The starting design is a 125-residue nanobody that sits against a largely helical surface of its target, an anti-sigma factor antagonist from an Armatimonadota bacterium. All structures here, and all verdicts on whether an edit strengthens, weakens or preserves binding, are computed rather than measured.

Target sequence: MNLRVEVDRDMPSPEMVIVRVEGEVDVYTSPRLKQEIVEQLNDGKTRIIVDLNSVEYLDSTALGVLIGGLKRARERGGDLQLICNNARILRIFEITGLTRIFQIHRSREEALAAPR

Starting nanobody: QVQLQESGGGLVQPGGSLRLSCAASGLTSPLAVMGWFRQAPGKEREFVAMIIRLVVYTDYADSVKGRFTISRDNGKNTVYLQMDSLKPEDTAVYYCAAREEPTLEWYRPEEYDSWGQGTQVTVSS

Computed backbone of the complex, before any changes:
């Protein structure tokens, strides 16, 4: 049950942040990801980008944390977007229909180039 | 088509508890949203609680948070609303609602495709 969460604030604009997640996100580790998302929103970040490229496992609790983070961001006039190029993880979003509510980029470069 | 049937309403004293059930049929989406709303006389329907069918996520109106709990019975598509520490202000007709497609606007009654007929909850001495 290993999770690492790293925050990258070296962004083109001050409202943006990338939250990089590594390892497994499940019922035991997801509170750490939730806490980080909430902290970034409280710090005034309105565009949060969660990088899932190093995530090995996501369960239904992890999906709930991401949905809750998106809701919190949208309540503040912002957004929560994803980076994911792992086909197995992307499949989870496709099967559940989450691709209809999340904007998912394939790379950091793609995410930073996208309009708001 | 999606059909919803509420049960479990009734008369209860302040501080008491009730458990509402909503039996659903016809839901197919893993991200279907099931919600409870309530309507007091002369007021608009207001959001109470929601659960996503197969993802671990719930949300509550501030007025019921800590007192009400939404849950589900896997495999039967039944959603429950456990209502504890009931107050006279909780008196209303309680409705179950469902939406097949994902939404972030689950607090808005307009987002829901299907509704039950409602069950009366009365909190009175």
């Amino acid at each position: 049950m290993n999770l690492r969460v790293e925050v990258d604030r070296d962004m083109p604009s001050p409202e943006m942040v990338i939250v990089r997640v590594e390892g497994e996100v499940d019922v035991y580790t997801s509170p750490r990801l939730k806490q980080e998302i909430v902290e970034q929103l409280n710090d005034g970040k309105t565009r949060i980008i969660v990088d899932l490229n190093s995530v090995e496992y996501l369960d239904s609790t992890a999906l709930g944390v991401l949905i809750g983070g998106l809701k919190r961001a949208r309540e503040r006039g912002g957004d929560l977007q994803l980076i994911c190029n792992n086909a197995r993880i992307l499949r989870i979003f496709e099967i559940t229909g989450l691709t209809r509510i999340f904007q998912i980029h394939r790379s950091r470069e793609e995410a930073l180039a996208a309009p708001r | 088509q999606v059909q919803l049937q509420e049960s479990g309403g009734g008369l209860v004293q302040p501080g008491g508890s009730l458990r509402l059930s909503c039996a659903a049929s016809g839901l197919t989406s893993p991200l279907a949203v099931m919600g409870w709303f309530r309507q007091a006389p002369g007021k608009e329907r207001e959001f109470v609680a929601m659960i996503i069918r197969l993802v671990v996520y719930t949300d509550y109106a501030d007025s019921v948070k800590g007192r009400f709990t939404i849950s589900r019975d896997n495999g039967k598509n039944t959603v429950y609303l456990q209502m504890d520490s009931l107050k006279p202000e909780d008196t209303a007709v309680y409705y179950c609602a469902a939406r097949e497609e994902p939404t972030l606007e689950w607090y808005r009654p307009e987002e829901y495709d299907s509704w039950g007929q409602g069950t009366q909850v009365t909190v009175s001495s």

Residues are numbered sequentially along each chain, without an antibody numbering scheme. All three binding loops reach the target. In CDR1, P30 and L31 lie near target T96. In CDR2, V56 forms a backbone-to-backbone hydrogen bond with target S60, while I52, V55 and Y57 cover target L63, G64, I67 and G68. CDR3 places L104 and W106 along the stretch from target I67 to R74. Salt bridges join binder D59 to target K71 and binder E101 to target R100. Each trial edits the template, meaning the best nanobody so far, and is compared with it.

The first trial makes the edit E100->F in CDR3, where the glutamate has no stable contact with the target. Predicted binding is essentially unchanged, and the edit is not kept. The phenylalanine finds no steady partner either, which probably explains why exchanging a charge for a ring matters so little, although binder P30 loses touch with target T96.

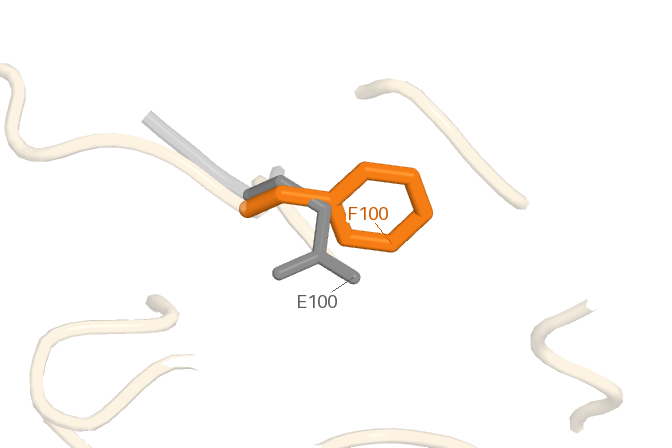
The edit E100->F, with the old side chain gray and the new one orange; target residues, blue in close-ups, are too distant to appear here. These views use one predicted model apiece and draw its polar contacts as dashes; the description keeps to bonds found in a majority of the models.

In CDR1, L31->H replaces a leucine that rests on target T96, G97 and L98. The edit is predicted to be tolerated, and the template stays as it is. The more polar histidine touches only target T96. Elsewhere, binder P30 leaves that threonine, and Y57 takes over from I52 against target I67. The leucine's wider reach appears dispensable.

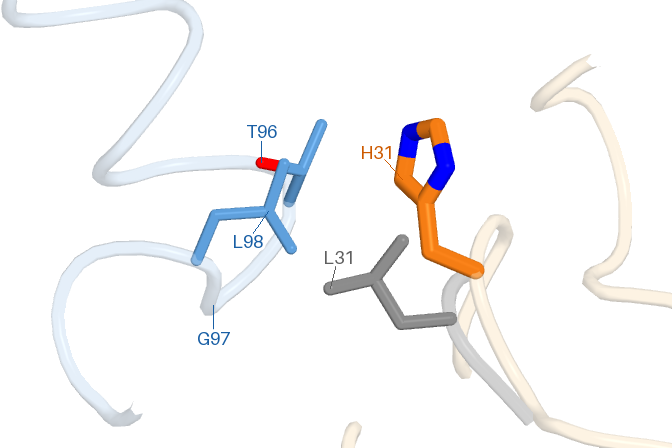
The edit L31->H beside target T96, G97 and L98.

L31->F tries a larger, aromatic side chain in place of the same leucine on target T96, G97 and L98. The variant is about level with the template in silico and is not adopted. Phenylalanine lies against target I95 and T96; binder Y57 gains target I67 and binder P102 gains target L98, while P30 again loses its contact. The position seems able to accommodate quite different shapes.

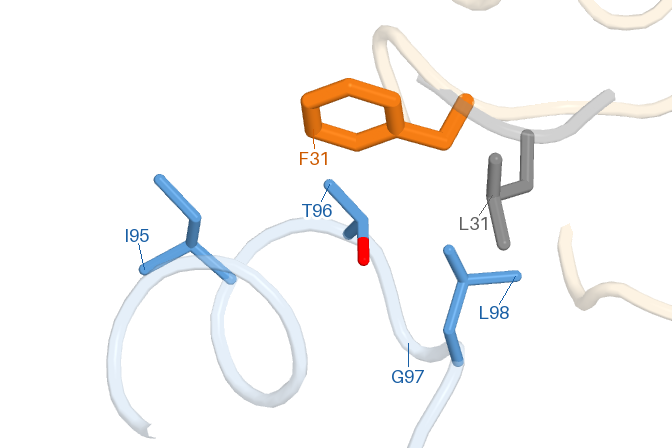
The edit L31->F with target I95, T96, G97 and L98.

The next trial combines L31->I, Y57->F and L104->M. In the template, L31 touches target T96, G97 and L98, Y57 lies over target G64 and G68, and L104 meets target L70 and R74. The result is a large predicted gain, and all three edits enter the template.

I31 retains target T96 and L98. F57 still covers both glycines and adds target I67, while M104 contacts target I67, L70, K71 and I101. Binder D59 also packs against its salt-bridge partner, target K71. Glycines leave a flat patch on a helix that suits an aromatic ring, and a flexible, unbranched methionine may reach between helices more easily than leucine. This trial alone cannot divide the credit among the edits.

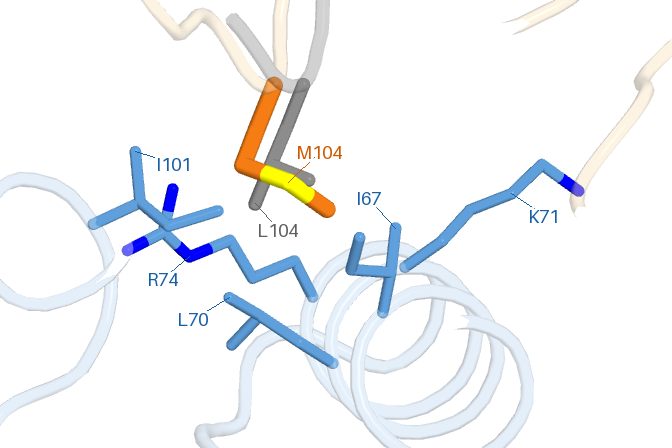
The edit L104->M among target I67, L70, K71, R74 and I101.

P102->Y alters a CDR3 proline that sits against target G97. Predicted binding is much weaker, so the proline stays. The tyrosine reaches target I67 and I101, but binder M104 loses those same residues, and D59 no longer packs against target K71. The bulky ring may be competing for space that the methionine already fills well.

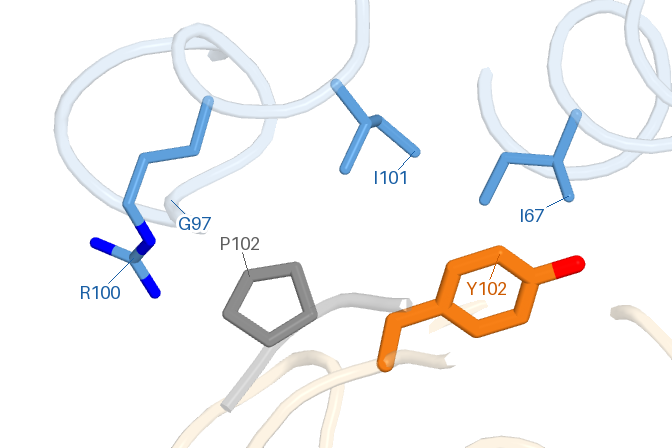
The edit P102->Y with target I67, G97, R100 and I101.

I31->Q substitutes a polar amide for the isoleucine that touches target T96 and L98. This variant underperforms in silico and is set aside. Glutamine holds only target T96. Reduced hydrophobic contact could contribute, but histidine has the same limited reach in the starting design without penalty, so the contacts do not fully explain the result.

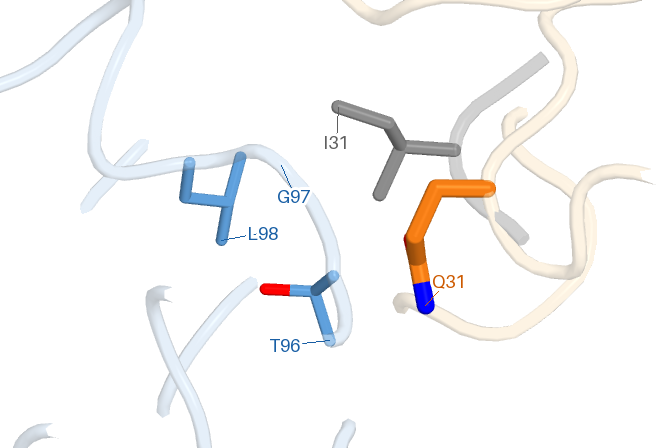
The edit I31->Q near target T96, G97 and L98.

V56->L, F57->Y and W106->R are then made together. V56 hydrogen-bonds to the backbone of target S60 and rests against S60 and T61; F57 covers target G64, I67 and G68; W106 leans on target I67 and K71. The combination is predicted to be severely damaging, and none of it is kept. The variant cannot be placed reliably on the target, so its contacts are unknown. An arginine near target K71 could bring charge repulsion while removing the tryptophan's broad nonpolar face, but either of the other edits may share the blame.

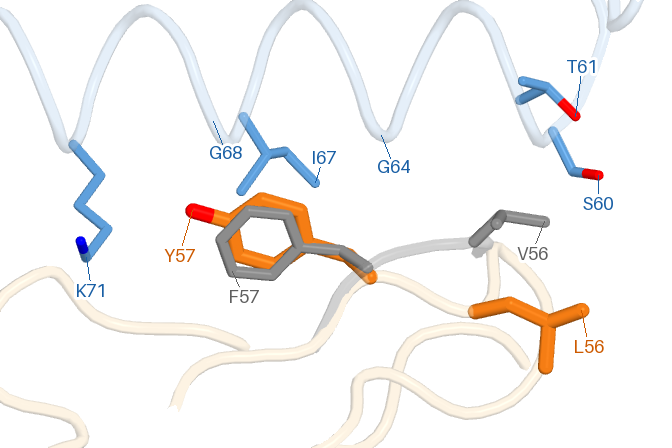
The edits F57->Y and V56->L, overlaid on the template's pose, with target S60, T61, G64, I67, G68 and K71.

F57->A reduces the side chain covering target G64, I67 and G68 to a methyl group. A large predicted loss follows, and the template keeps phenylalanine. No dependable model of the complex emerges. Since the target's glycines have no side chains to offer, the binder presumably has to supply the bulk here, and alanine supplies very little.

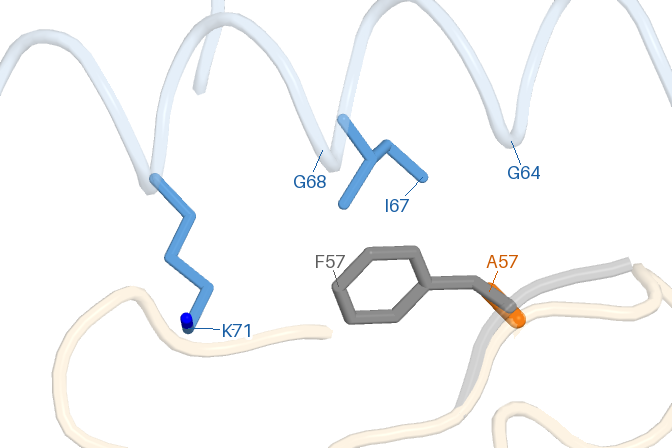
The edit F57->A, overlaid on the template's pose, with target G64, I67, G68 and K71.

Back in CDR1, P30->L replaces a proline that only grazes target I95 and T96. The two designs are comparable by the score, leaving the template unchanged. Leucine merely brushes target I95, and binder V55 picks up target I67. A side chain this peripheral probably buries too little surface for extra hydrophobicity to count.

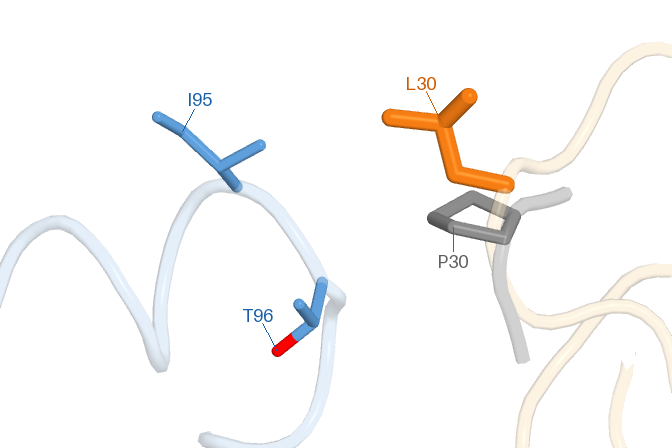
The edit P30->L beside target I95 and T96.

M34->R changes a CDR1 methionine that makes no lasting contact with the target. Predicted binding is stronger, and the variant becomes the template. The arginine also stays out of steady contact. Elsewhere, binder V55 gains target I67 and E101 packs against target R100, while I31 loses target L98. An indirect effect on how the loops sit is possible, but no direct interaction accounts for the gain.

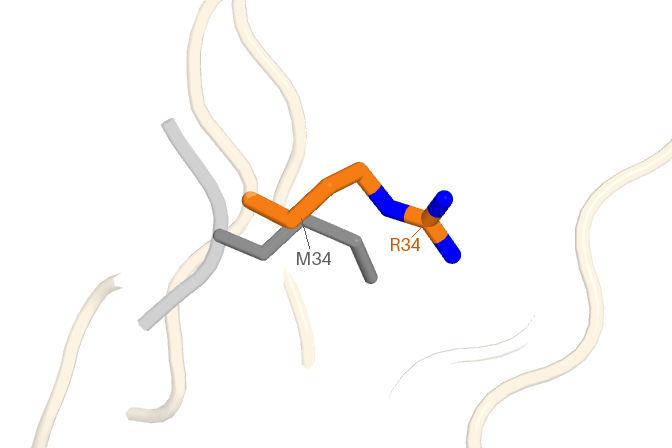
The edit M34->R, with no target residue near enough to be shown.

P30->R follows, at a proline that in this template has no consistent target contact. The edit is predicted to be advantageous and is carried forward. R30 has no consistent partner either, and the only contact gained is that of binder F57 with target G64, already seen in an earlier template. Altered charge or loop flexibility might contribute, although the contacts leave the cause open.

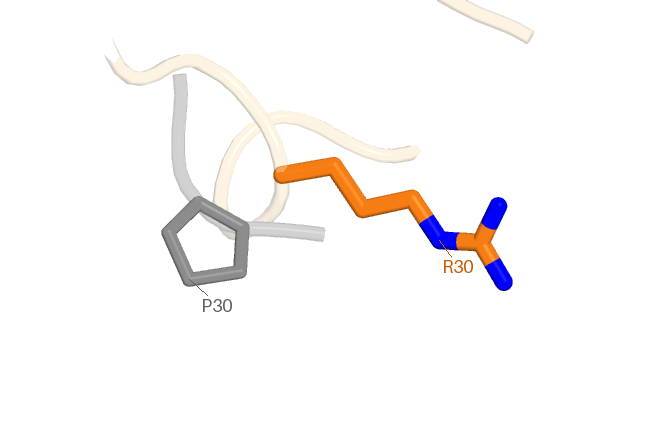
The edit P30->R, with no target residue within drawing range.

In CDR2, L54->I exchanges a leucine resting on target T96 for its isomer. The variant is inferior by the score, so leucine remains. Isoleucine touches the same threonine, and the contacts therefore offer no explanation. Branching closer to the backbone may suit the local shape less well.

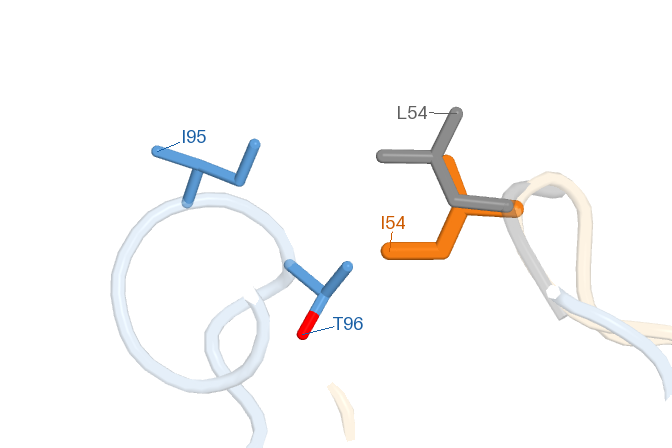
The edit L54->I next to target I95 and T96.

P102->L returns to the CDR3 proline, which now contacts target G97, L98 and I101. Predicted binding holds roughly steady, and the template is retained. Leucine keeps target G97 and L98 but not I101. Unlike tyrosine, it takes no contacts from binder M104, suggesting that a moderately sized nonpolar residue fits here.

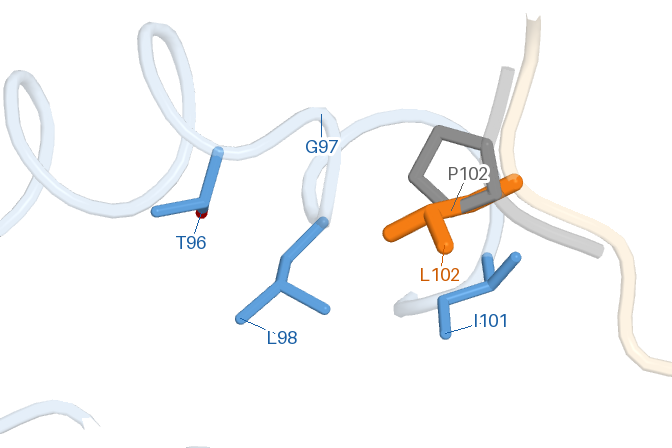
The edit P102->L with target T96, G97, L98 and I101.

P102->D puts an acidic side chain in place of that proline against target G97, L98 and I101. This design falls far short of the template in silico and is discarded. Its position on the target is too uncertain to assign contacts. A likely reason for the loss is the cost of stripping water from a carboxylate beside nonpolar side chains, a cost that neither proline nor leucine pays.

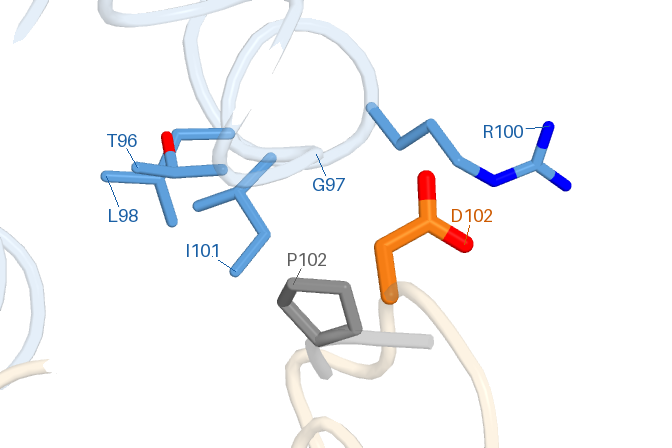
The edit P102->D, overlaid on the template's pose, with target T96, G97, L98, R100 and I101.

M104->L restores the starting residue where methionine touches target I67, L70, K71 and I101. The predicted loss is large, and methionine is kept. Leucine contacts target L70, R74 and I101, missing I67 and K71. This reversal isolates one edit of the earlier three-part gain and shows that it matters in the current template. Both residues are hydrophobic, so methionine's advantage probably lies in its reach and flexibility.

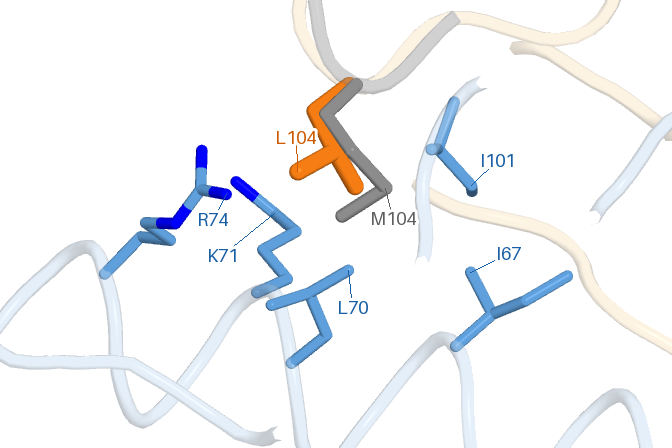
The edit M104->L among target I67, L70, K71, R74 and I101.

F57->V places a branched aliphatic residue where the ring spans target G64, I67 and G68. By the score the variant is far inferior, and it is not taken up. Valine reaches target G64 and I67 but not G68. Its neighbor V56 loses both the hydrogen bond to target S60 and the contact with target T61, and binder D59 stops packing on target K71. Together with the alanine result, this suggests that the ring helps seat the surrounding stretch of CDR2.

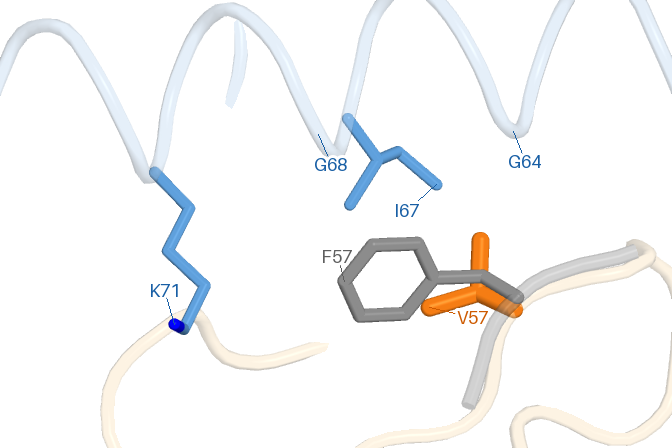
The edit F57->V with target G64, I67, G68 and K71.

V55->T swaps a methyl for a hydroxyl on a valine lying against target L63 and I67. Predicted binding is weaker, and valine stays. Threonine keeps both contacts, though binder M104 loses target I67. Because the two side chains are nearly the same shape, the likely cost is a polar group facing a hydrophobic surface.

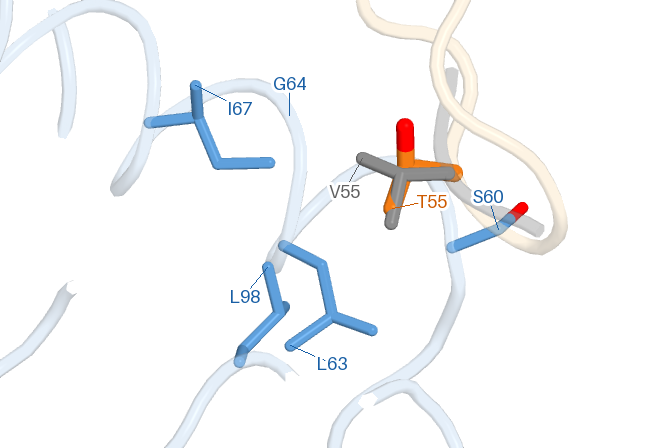
The edit V55->T with target S60, L63, G64, I67 and L98.

The best design overall carries P30->R, L31->I, M34->R, Y57->F and L104->M. It far outperforms the starting nanobody in silico, and its interface is predicted with confidence.

Final nanobody: QVQLQESGGGLVQPGGSLRLSCAASGLTSRIAVRGWFRQAPGKEREFVAMIIRLVVFTDYADSVKGRFTISRDNGKNTVYLQMDSLKPEDTAVYYCAAREEPTMEWYRPEEYDSWGQGTQVTVSS

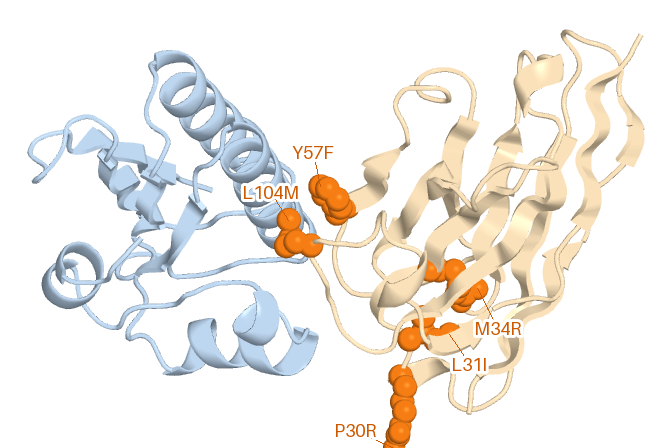
The whole final complex, with the target pale blue, the binder pale orange and the side chains that differ from the start as orange spheres.

The predictions favor a binder that covers this target's helices with closely fitting nonpolar side chains from CDR2 and CDR3. Target I67 is the hub, touched by binder V55, F57, M104 and W106. Position 57 calls for an aromatic ring across target G64 and G68, although phenylalanine and tyrosine are never compared in isolation. Position 104 favors methionine, reaching from target I67, L70 and K71 across to I101. Valine suits position 55, leucine suits 54, and proline or leucine fits at 102 against target G97 and L98.

Around this core, the final model retains the backbone hydrogen bond from binder V56 to target S60 and the salt bridges from D59 to target K71 and from E101 to target R100. None of these binder residues, nor W106, is tested alone. CDR1 makes no steady contact in the final model, yet arginines at 30 and 34 are favored for reasons that remain unclear.

In the binder, the predictions argue most strongly against small side chains at 57, leucine at 104, tyrosine or aspartate at 102, and the combination of V56->L, F57->Y and W106->R. Threonine at 55, isoleucine at 54 and glutamine at 31 carry lesser but clear predicted penalties.